Interviewer: The target is a DUF4286 family protein from Emticicia: MLIFNITFNVESRISEQWIKWMKTNFIPVALETKLPKDIKVMRLLNEKENEDKTYAFQFHFKNMEDFMQFEMQHRERISDRYQMLFRGKLVEFTTLLQEV

The starting binder is a nanobody: DVQLVESGGGLVQPGGSLRLSCAASGFISRILIMGWFRQAPGKEREFIGAIRTADGKTFYAVSVKGRFTISRDNSKNTLYLQMNSLRPEDTAVYYCAALVNSVSTGKLIVYWGQGTLVTVSS

Modelled complex:
Amino acid sequence: MLIFNITFNVESRISEQWIKWMKTNFIPVALETKLPKDIKVMRLLNEKENEDKTYAFQFHFKNMEDFMQFEMQHRERISDRYQMLFRGKLVEFTTLLQEV
Amino acid sequence: DVQLVESGGGLVQPGGSLRLSCAASGFISRILIMGWFRQAPGKEREFIGAIRTADGKTFYAVSVKGRFTISRDNSKNTLYLQMNSLRPEDTAVYYCAALVNSVSTGKLIVYWGQGTLVTVSS
């Protein structure tokens, strides 16, 4: 099992609008590729104050093949939508995790 | 940035073998995974297999498992694809790809080669 994690740091002012948009628009499009088995959305509770909020979007992939197909064929297209809409208001980091 | 150049494509008869190479240059120390994809005319790009650079572990699509072998020469920064028992349905443009950990952006970025054509035909 692999987890592709995107950590978002989002301006507090737009964070509710952004998370609603992500759940309504981003997640369904990513799942329509049939490559991630599930996407878990988590919020960081151990946050400093309060200008920005941190969320983790954890994509669960069955295997490396599905992750490589998603990352190399789909992710840029899907990500461009939120990057254009929320330009300058979020920062993201990505990590790839494997169950041991 | 990473540059990838494939070579070794050509015409081969069914049942034959062919070895593709992918030379990596540029900022190669950040490459996490190198892999092969292919695209037949009118079809979507298909994953073939990959190798993790840290430990050399390989992963293969079911469609090519047992027939294709991926290896990497770390000293030359070259990825190889050995293709055996080739079939007409293996005809495609074969692309090398590298998944890179970009320190400056904190993101995983994919670089692609230009592709090399493999034709399997009698």

Designer: All structures and outcomes here are a model's predictions, plausible but not confirmed by measurement.

Interviewer: With each chain numbered sequentially, the first step gives the binder serine in place of Arg30 and lysine in place of Arg52. What happens?

Designer: Predicted affinity is about unchanged, so the start remains the running best. Position 30, in CDR1, has no lasting contact either way. In CDR2, lysine gives up arginine's hydrogen bond to target Gln98, suggesting that bond matters little.

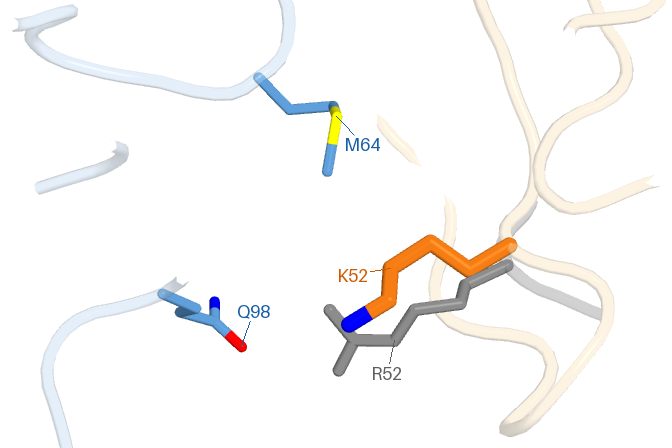
Lysine (orange, new) in place of Arg52 (gray, old), with target Met64 and Gln98 in blue. In every panel, a dashed line is a polar contact in that particular model; the description keeps to bonds found in a majority of the models.

Interviewer: What about tyrosine in place of Asn101 and arginine in place of Gly106, in CDR3?

Designer: Predicted affinity increases, and both carry forward. Arg106 keeps the backbone hydrogen bond with target Thr94 and adds a side chain against target Phe93. Tyr101 only grazes Thr94. The added packing may help, though the two replacements are not separated.

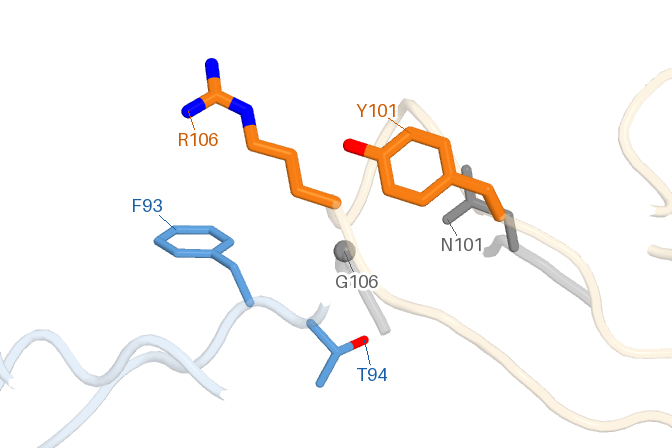
Arginine in place of Gly106 and tyrosine in place of Asn101, with target Phe93 and Thr94.

Interviewer: And leucine in place of Phe59, with glutamine in place of Lys107?

Designer: That is computed to be strongly unfavorable. Phe59, in CDR2, rests against target Met64, and Lys107 against target Glu92. The variant cannot be placed reliably, so its contacts are unknown.

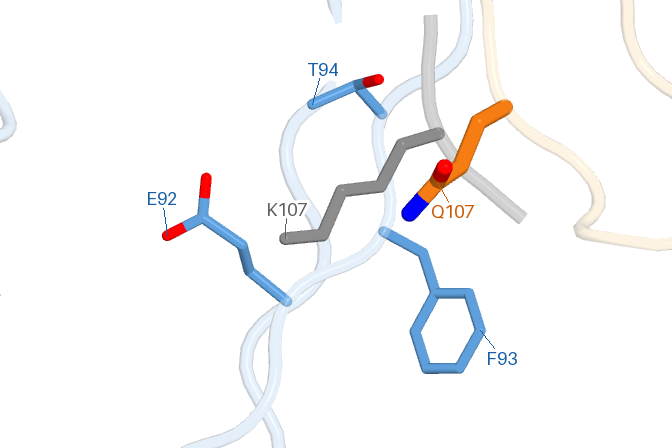
Glutamine in place of Lys107, with target Glu92, Phe93 and Thr94.

Interviewer: Threonine in place of Ile28 and tryptophan in place of Val110?

Designer: The pair is computed to be favorable and joins the running best. Position 28 makes no stable contact. In CDR3, valine touches target Met72, whereas the larger tryptophan reaches target Met68 and Glu71 and hydrogen-bonds to the latter, a plausible source of the gain.

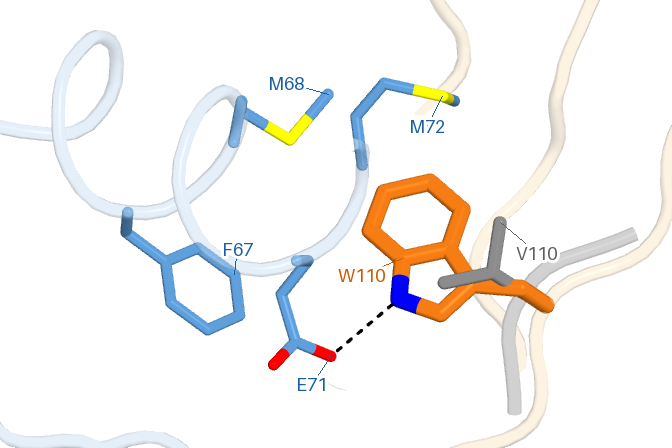
Tryptophan in place of Val110, with target Met68, Glu71 and Met72.

Interviewer: How does tyrosine in place of Ile33 fare with valine in place of Leu108?

Designer: Predicted affinity decreases sharply. Tyr33, in CDR1, still meets target Met64 and Met68, but the shorter Val108 loses packing against target Phe4, Thr94 and Leu96. Binder Phe59 also loses its contacts. Either replacement could be responsible.

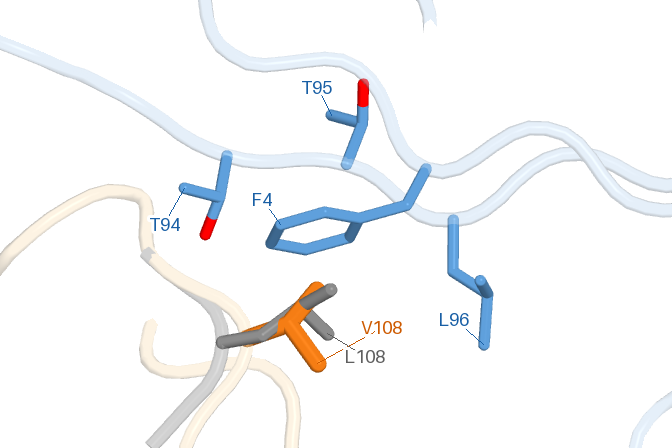
Valine in place of Leu108, with target Phe4, Thr94, Thr95 and Leu96.

Interviewer: Histidine in place of Lys107 and threonine in place of Leu108?

Designer: This step is computed to be very unfavorable. No dependable bound structure emerges, though polar threonine may be a poor substitute for leucine beside target Phe4 and Leu96.

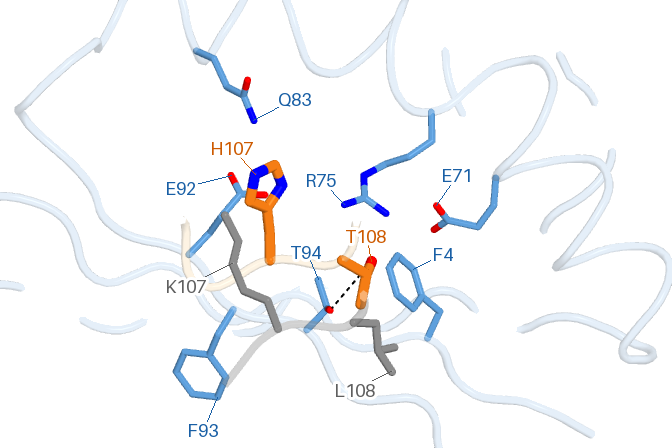
Threonine in place of Leu108 and histidine in place of Lys107, with target Phe4, Glu92 and Thr94.

Interviewer: What follows from tryptophan in place of Phe59 and leucine in place of Arg106?

Designer: Predicted affinity decreases. Leu106 preserves the contacts with target Phe93 and Thr94. Trp59 keeps target Met64 but loses Glu65, and binder Ile33 leaves target Met68, so the bulkier ring may disturb the fit.

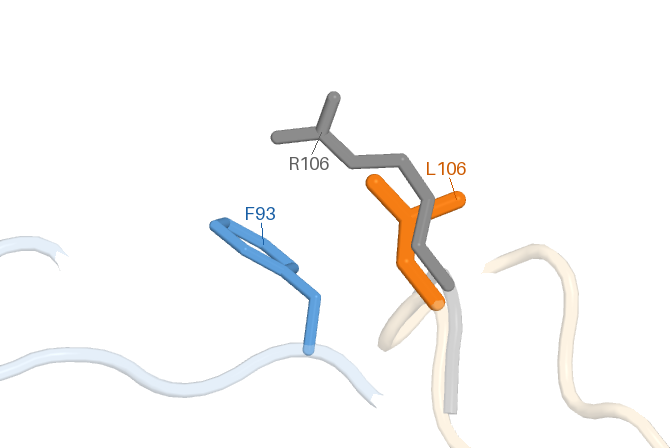
Leucine in place of Arg106, with target Phe93.

Interviewer: Suppose leucine in place of Arg106 comes with serine in place of Leu108.

Designer: There is a large decrease in predicted affinity. Serine removes most of a hydrophobic side chain lying against the target's strands, but the complex is too uncertain to confirm that explanation.

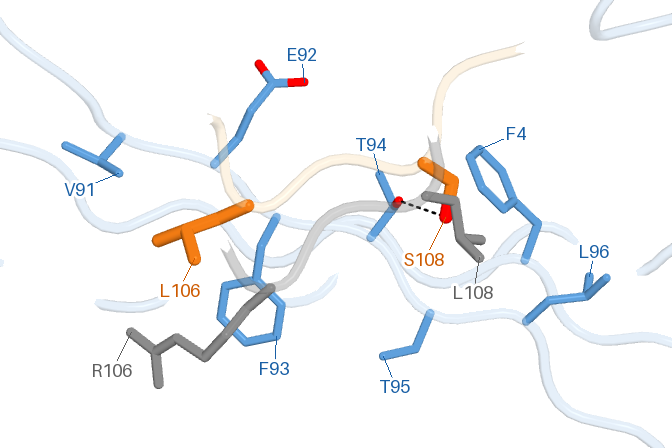
Serine in place of Leu108 and leucine in place of Arg106, with target Phe4, Phe93 and Leu96.

Interviewer: Valine in place of Ile33 and glycine in place of Arg106?

Designer: Together they are computed to be highly unfavorable. Both shrink the side chain: position 33 loses target Met68, and 106 loses target Phe93. Binder Trp110's hydrogen bond to target Glu71 also disappears.

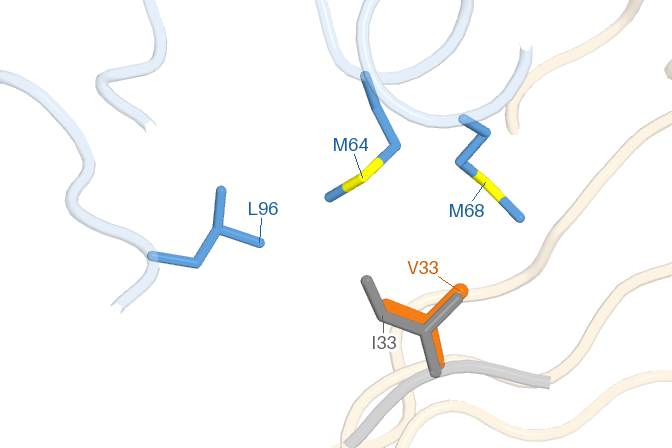
Valine in place of Ile33, with target Met64 and Met68.

Interviewer: And phenylalanine in place of Arg106, with asparagine in place of Lys107?

Designer: Predicted affinity decreases. Phe106 retains arginine's contacts, while Asn107 trades packing against target Glu92 for hydrogen bonds to its backbone and to target Thr94. Removing two positive charges near that glutamate may outweigh the new bonds.

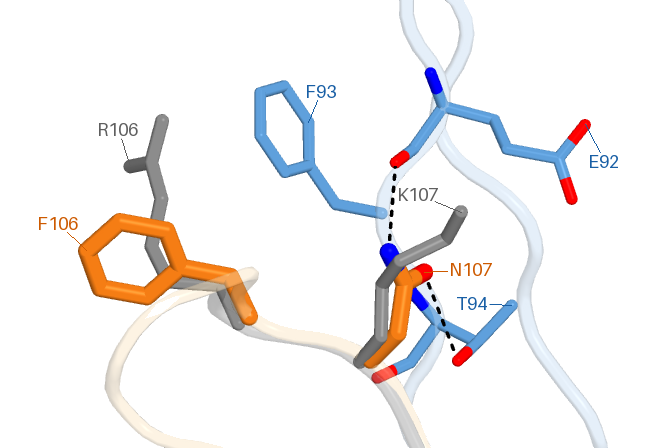
Asparagine in place of Lys107 and phenylalanine in place of Arg106, with target Glu92, Phe93 and Thr94.

Interviewer: Lysine in place of Arg106 and proline in place of Lys107?

Designer: Predicted affinity decreases steeply. There is no trustworthy arrangement to inspect. Proline restricts the backbone, and might distort the stretch where both its neighbors hydrogen-bond to target Thr94.

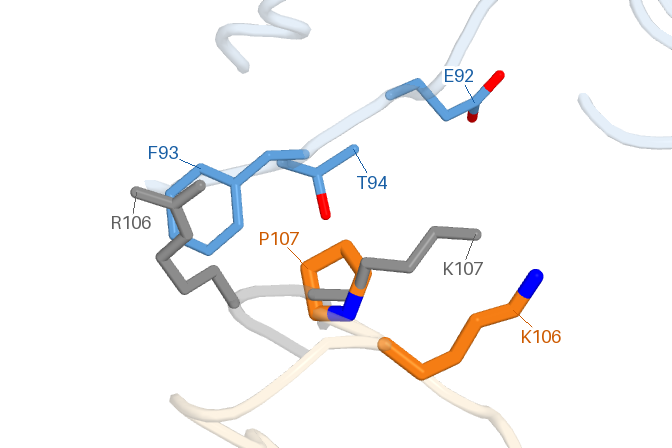
Proline in place of Lys107 and lysine in place of Arg106, with target Glu92, Phe93 and Thr94.

Interviewer: What about isoleucine in place of Thr105 and arginine in place of Trp110?

Designer: This is computed to be strongly favorable and becomes the running best. Position 105 only brushes the target, before and after. Arg110 leaves target Met68, lies along Glu71, Met72 and Glu76, and forms a salt bridge with Glu71. Its charge probably suits this acidic stretch of helix, despite target Arg75 nearby. Binder Leu99 also gains contact with target Phe67 and Met68.

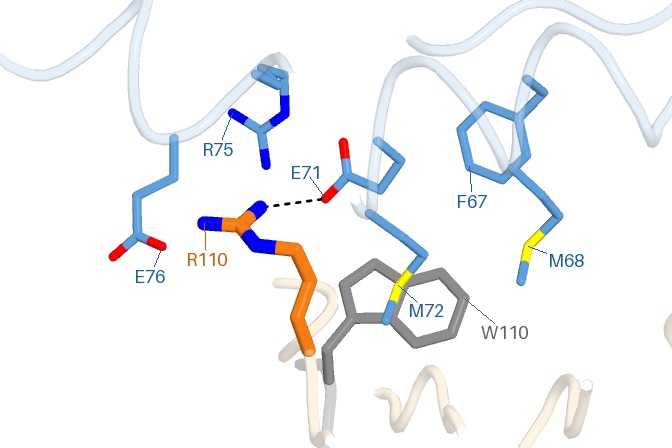
Arginine in place of Trp110, with target Glu71, Met72, Arg75 and Glu76.

Interviewer: Tyrosine in place of Phe59 and serine in place of Leu108?

Designer: Predicted affinity decreases. Tyr59 still meets target Met64. Ser108 keeps the backbone hydrogen bond to target Thr94 but no longer reaches Phe4, and binder Leu99 loses target Met68 and Met72. Reduced hydrophobic packing is a likely cost.

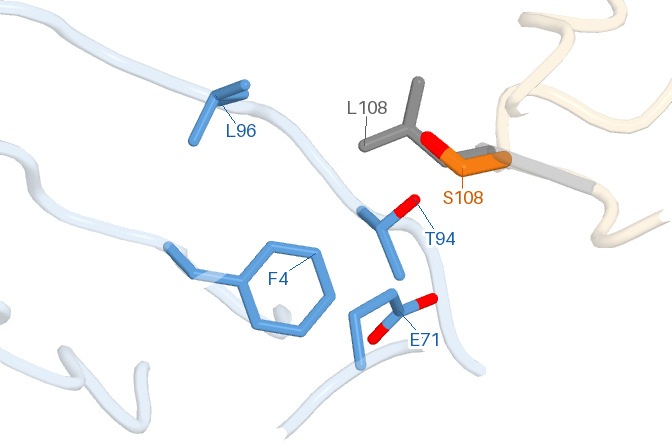
Serine in place of Leu108, with target Phe4 and Thr94.

Interviewer: Threonine in place of Ile33 and asparagine in place of Phe59?

Designer: The step is computed to be very unfavorable. Thr33 still touches target Met64 and Met68, while Asn59 shifts from Met64 to Glu65. These polar side chains presumably cover the methionines less well.

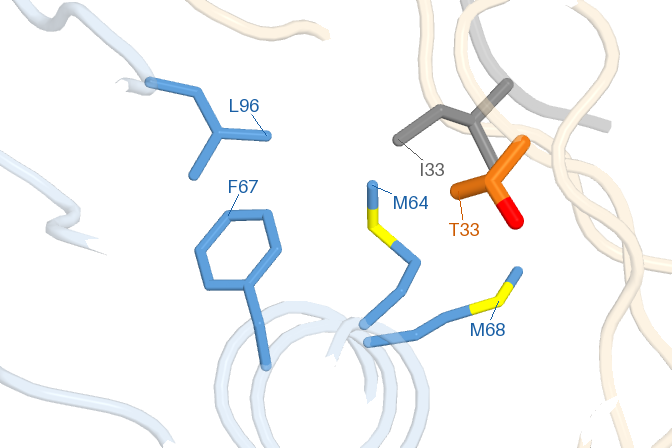
Threonine in place of Ile33, with target Met64 and Met68.

Interviewer: How about proline in place of Arg52 and valine in place of Leu108?

Designer: Predicted affinity holds roughly steady, and neither is kept. Pro52 exchanges the bond to target Gln98 for contact with Met64. Valine here retains target Phe4 and the Thr94 bond, so its earlier showing may reflect the accompanying Tyr33 or the different surrounding loop.

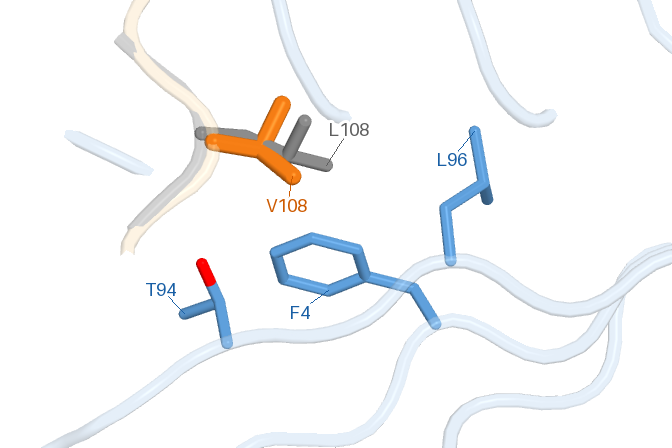
Valine in place of Leu108, with target Phe4, Thr94 and Leu96.

Interviewer: Valine in place of Ala97 and leucine in place of Lys107?

Designer: They are computed to be about neutral, so the running best stands. Val97 meets target Met72 more fully. Leu107 gives up a salt bridge with target Glu92 but lies against Glu92, Phe93 and Thr94, so packing may offset the lost charge.

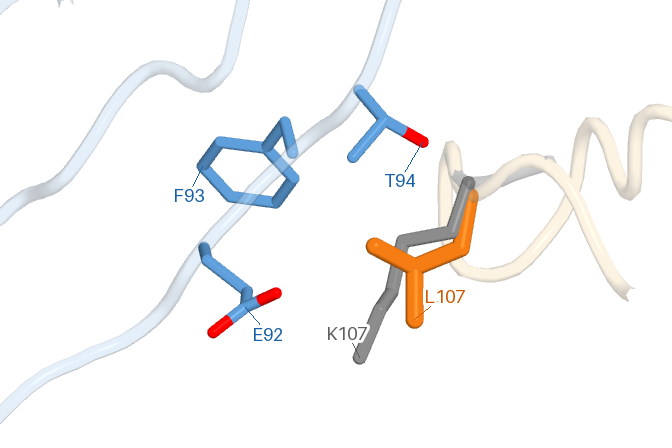
Leucine in place of Lys107, with target Glu92, Phe93 and Thr94.

Interviewer: Leucine in place of Phe59 and arginine in place of Lys107?

Designer: Predicted affinity decreases greatly. Leu59 touches target Asn63, Met64 and Glu65, and Arg107 touches target Glu92 and Phe93 without the salt bridge. Since the previous step tolerates losing that bridge, the missing aromatic ring is a reasonable suspect.

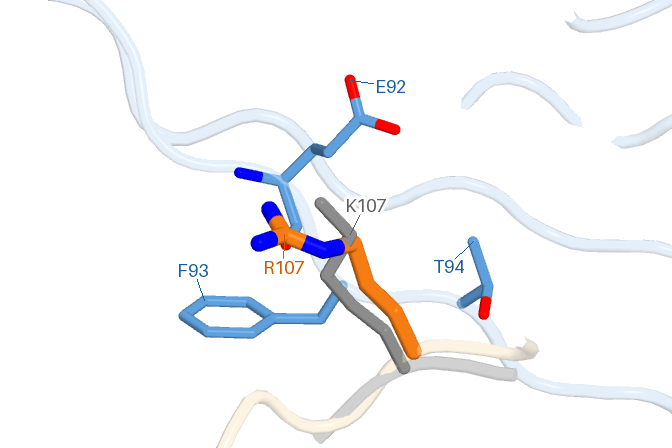
Arginine in place of Lys107, with target Glu92 and Phe93.

Interviewer: Glycine in place of Arg106 and valine in place of Arg110?

Designer: Restoring these starting residues is computed to be strongly unfavorable. Gly106 loses target Phe93. Val110 still touches target Glu71 but forfeits the salt bridge, along with Met72 and Glu76.

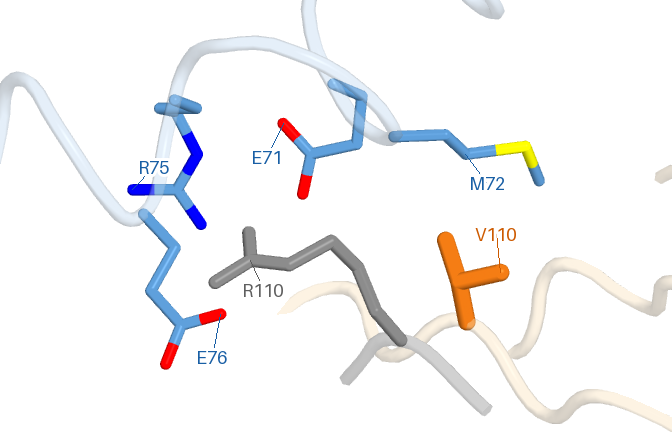
Valine in place of Arg110, with target Glu71, Met72 and Glu76.

Interviewer: Which design is best overall?

Designer: The one from the twelfth step: DVQLVESGGGLVQPGGSLRLSCAASGFTSRILIMGWFRQAPGKEREFIGAIRTADGKTFYAVSVKGRFTISRDNSKNTLYLQMNSLRPEDTAVYYCAALVYSVSIRKLIRYWGQGTLVTVSS

It carries Thr28, Tyr101, Ile105, Arg106 and Arg110, and its predicted affinity is far above the start's, with a confidently modelled interface.

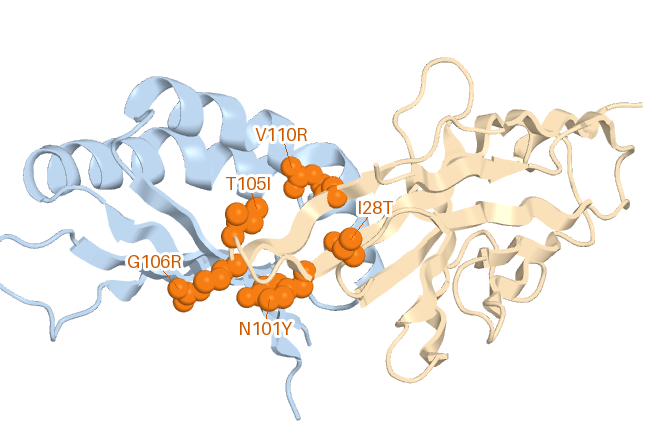
The final complex, with the target pale blue, the binder pale orange and side chains differing from the start as orange spheres.

Interviewer: What does this target want from a binder?

Designer: The predictions favor hydrophobic cover for the target's helical Met64, Met68 and Met72, supplied by binder Ile33, Phe59 and Leu99 and framework Phe37, Phe47 and Trp112. In CDR3, they favor arginine at 110 to pair with target Glu71, arginine at 106 against target Phe93, and a nonpolar residue at 108 reaching target Phe4, with the backbones of 106 and 108 bonded to target Thr94. Binder Lys107 suits target Glu92, although leucine appears tolerable, and binder position 52 seems permissive.

They disfavor polar residues at 108, proline at 107, and replacing Ile33, Phe59 or Arg106. Because the replacements all come in pairs, each preference for a single position remains an inference.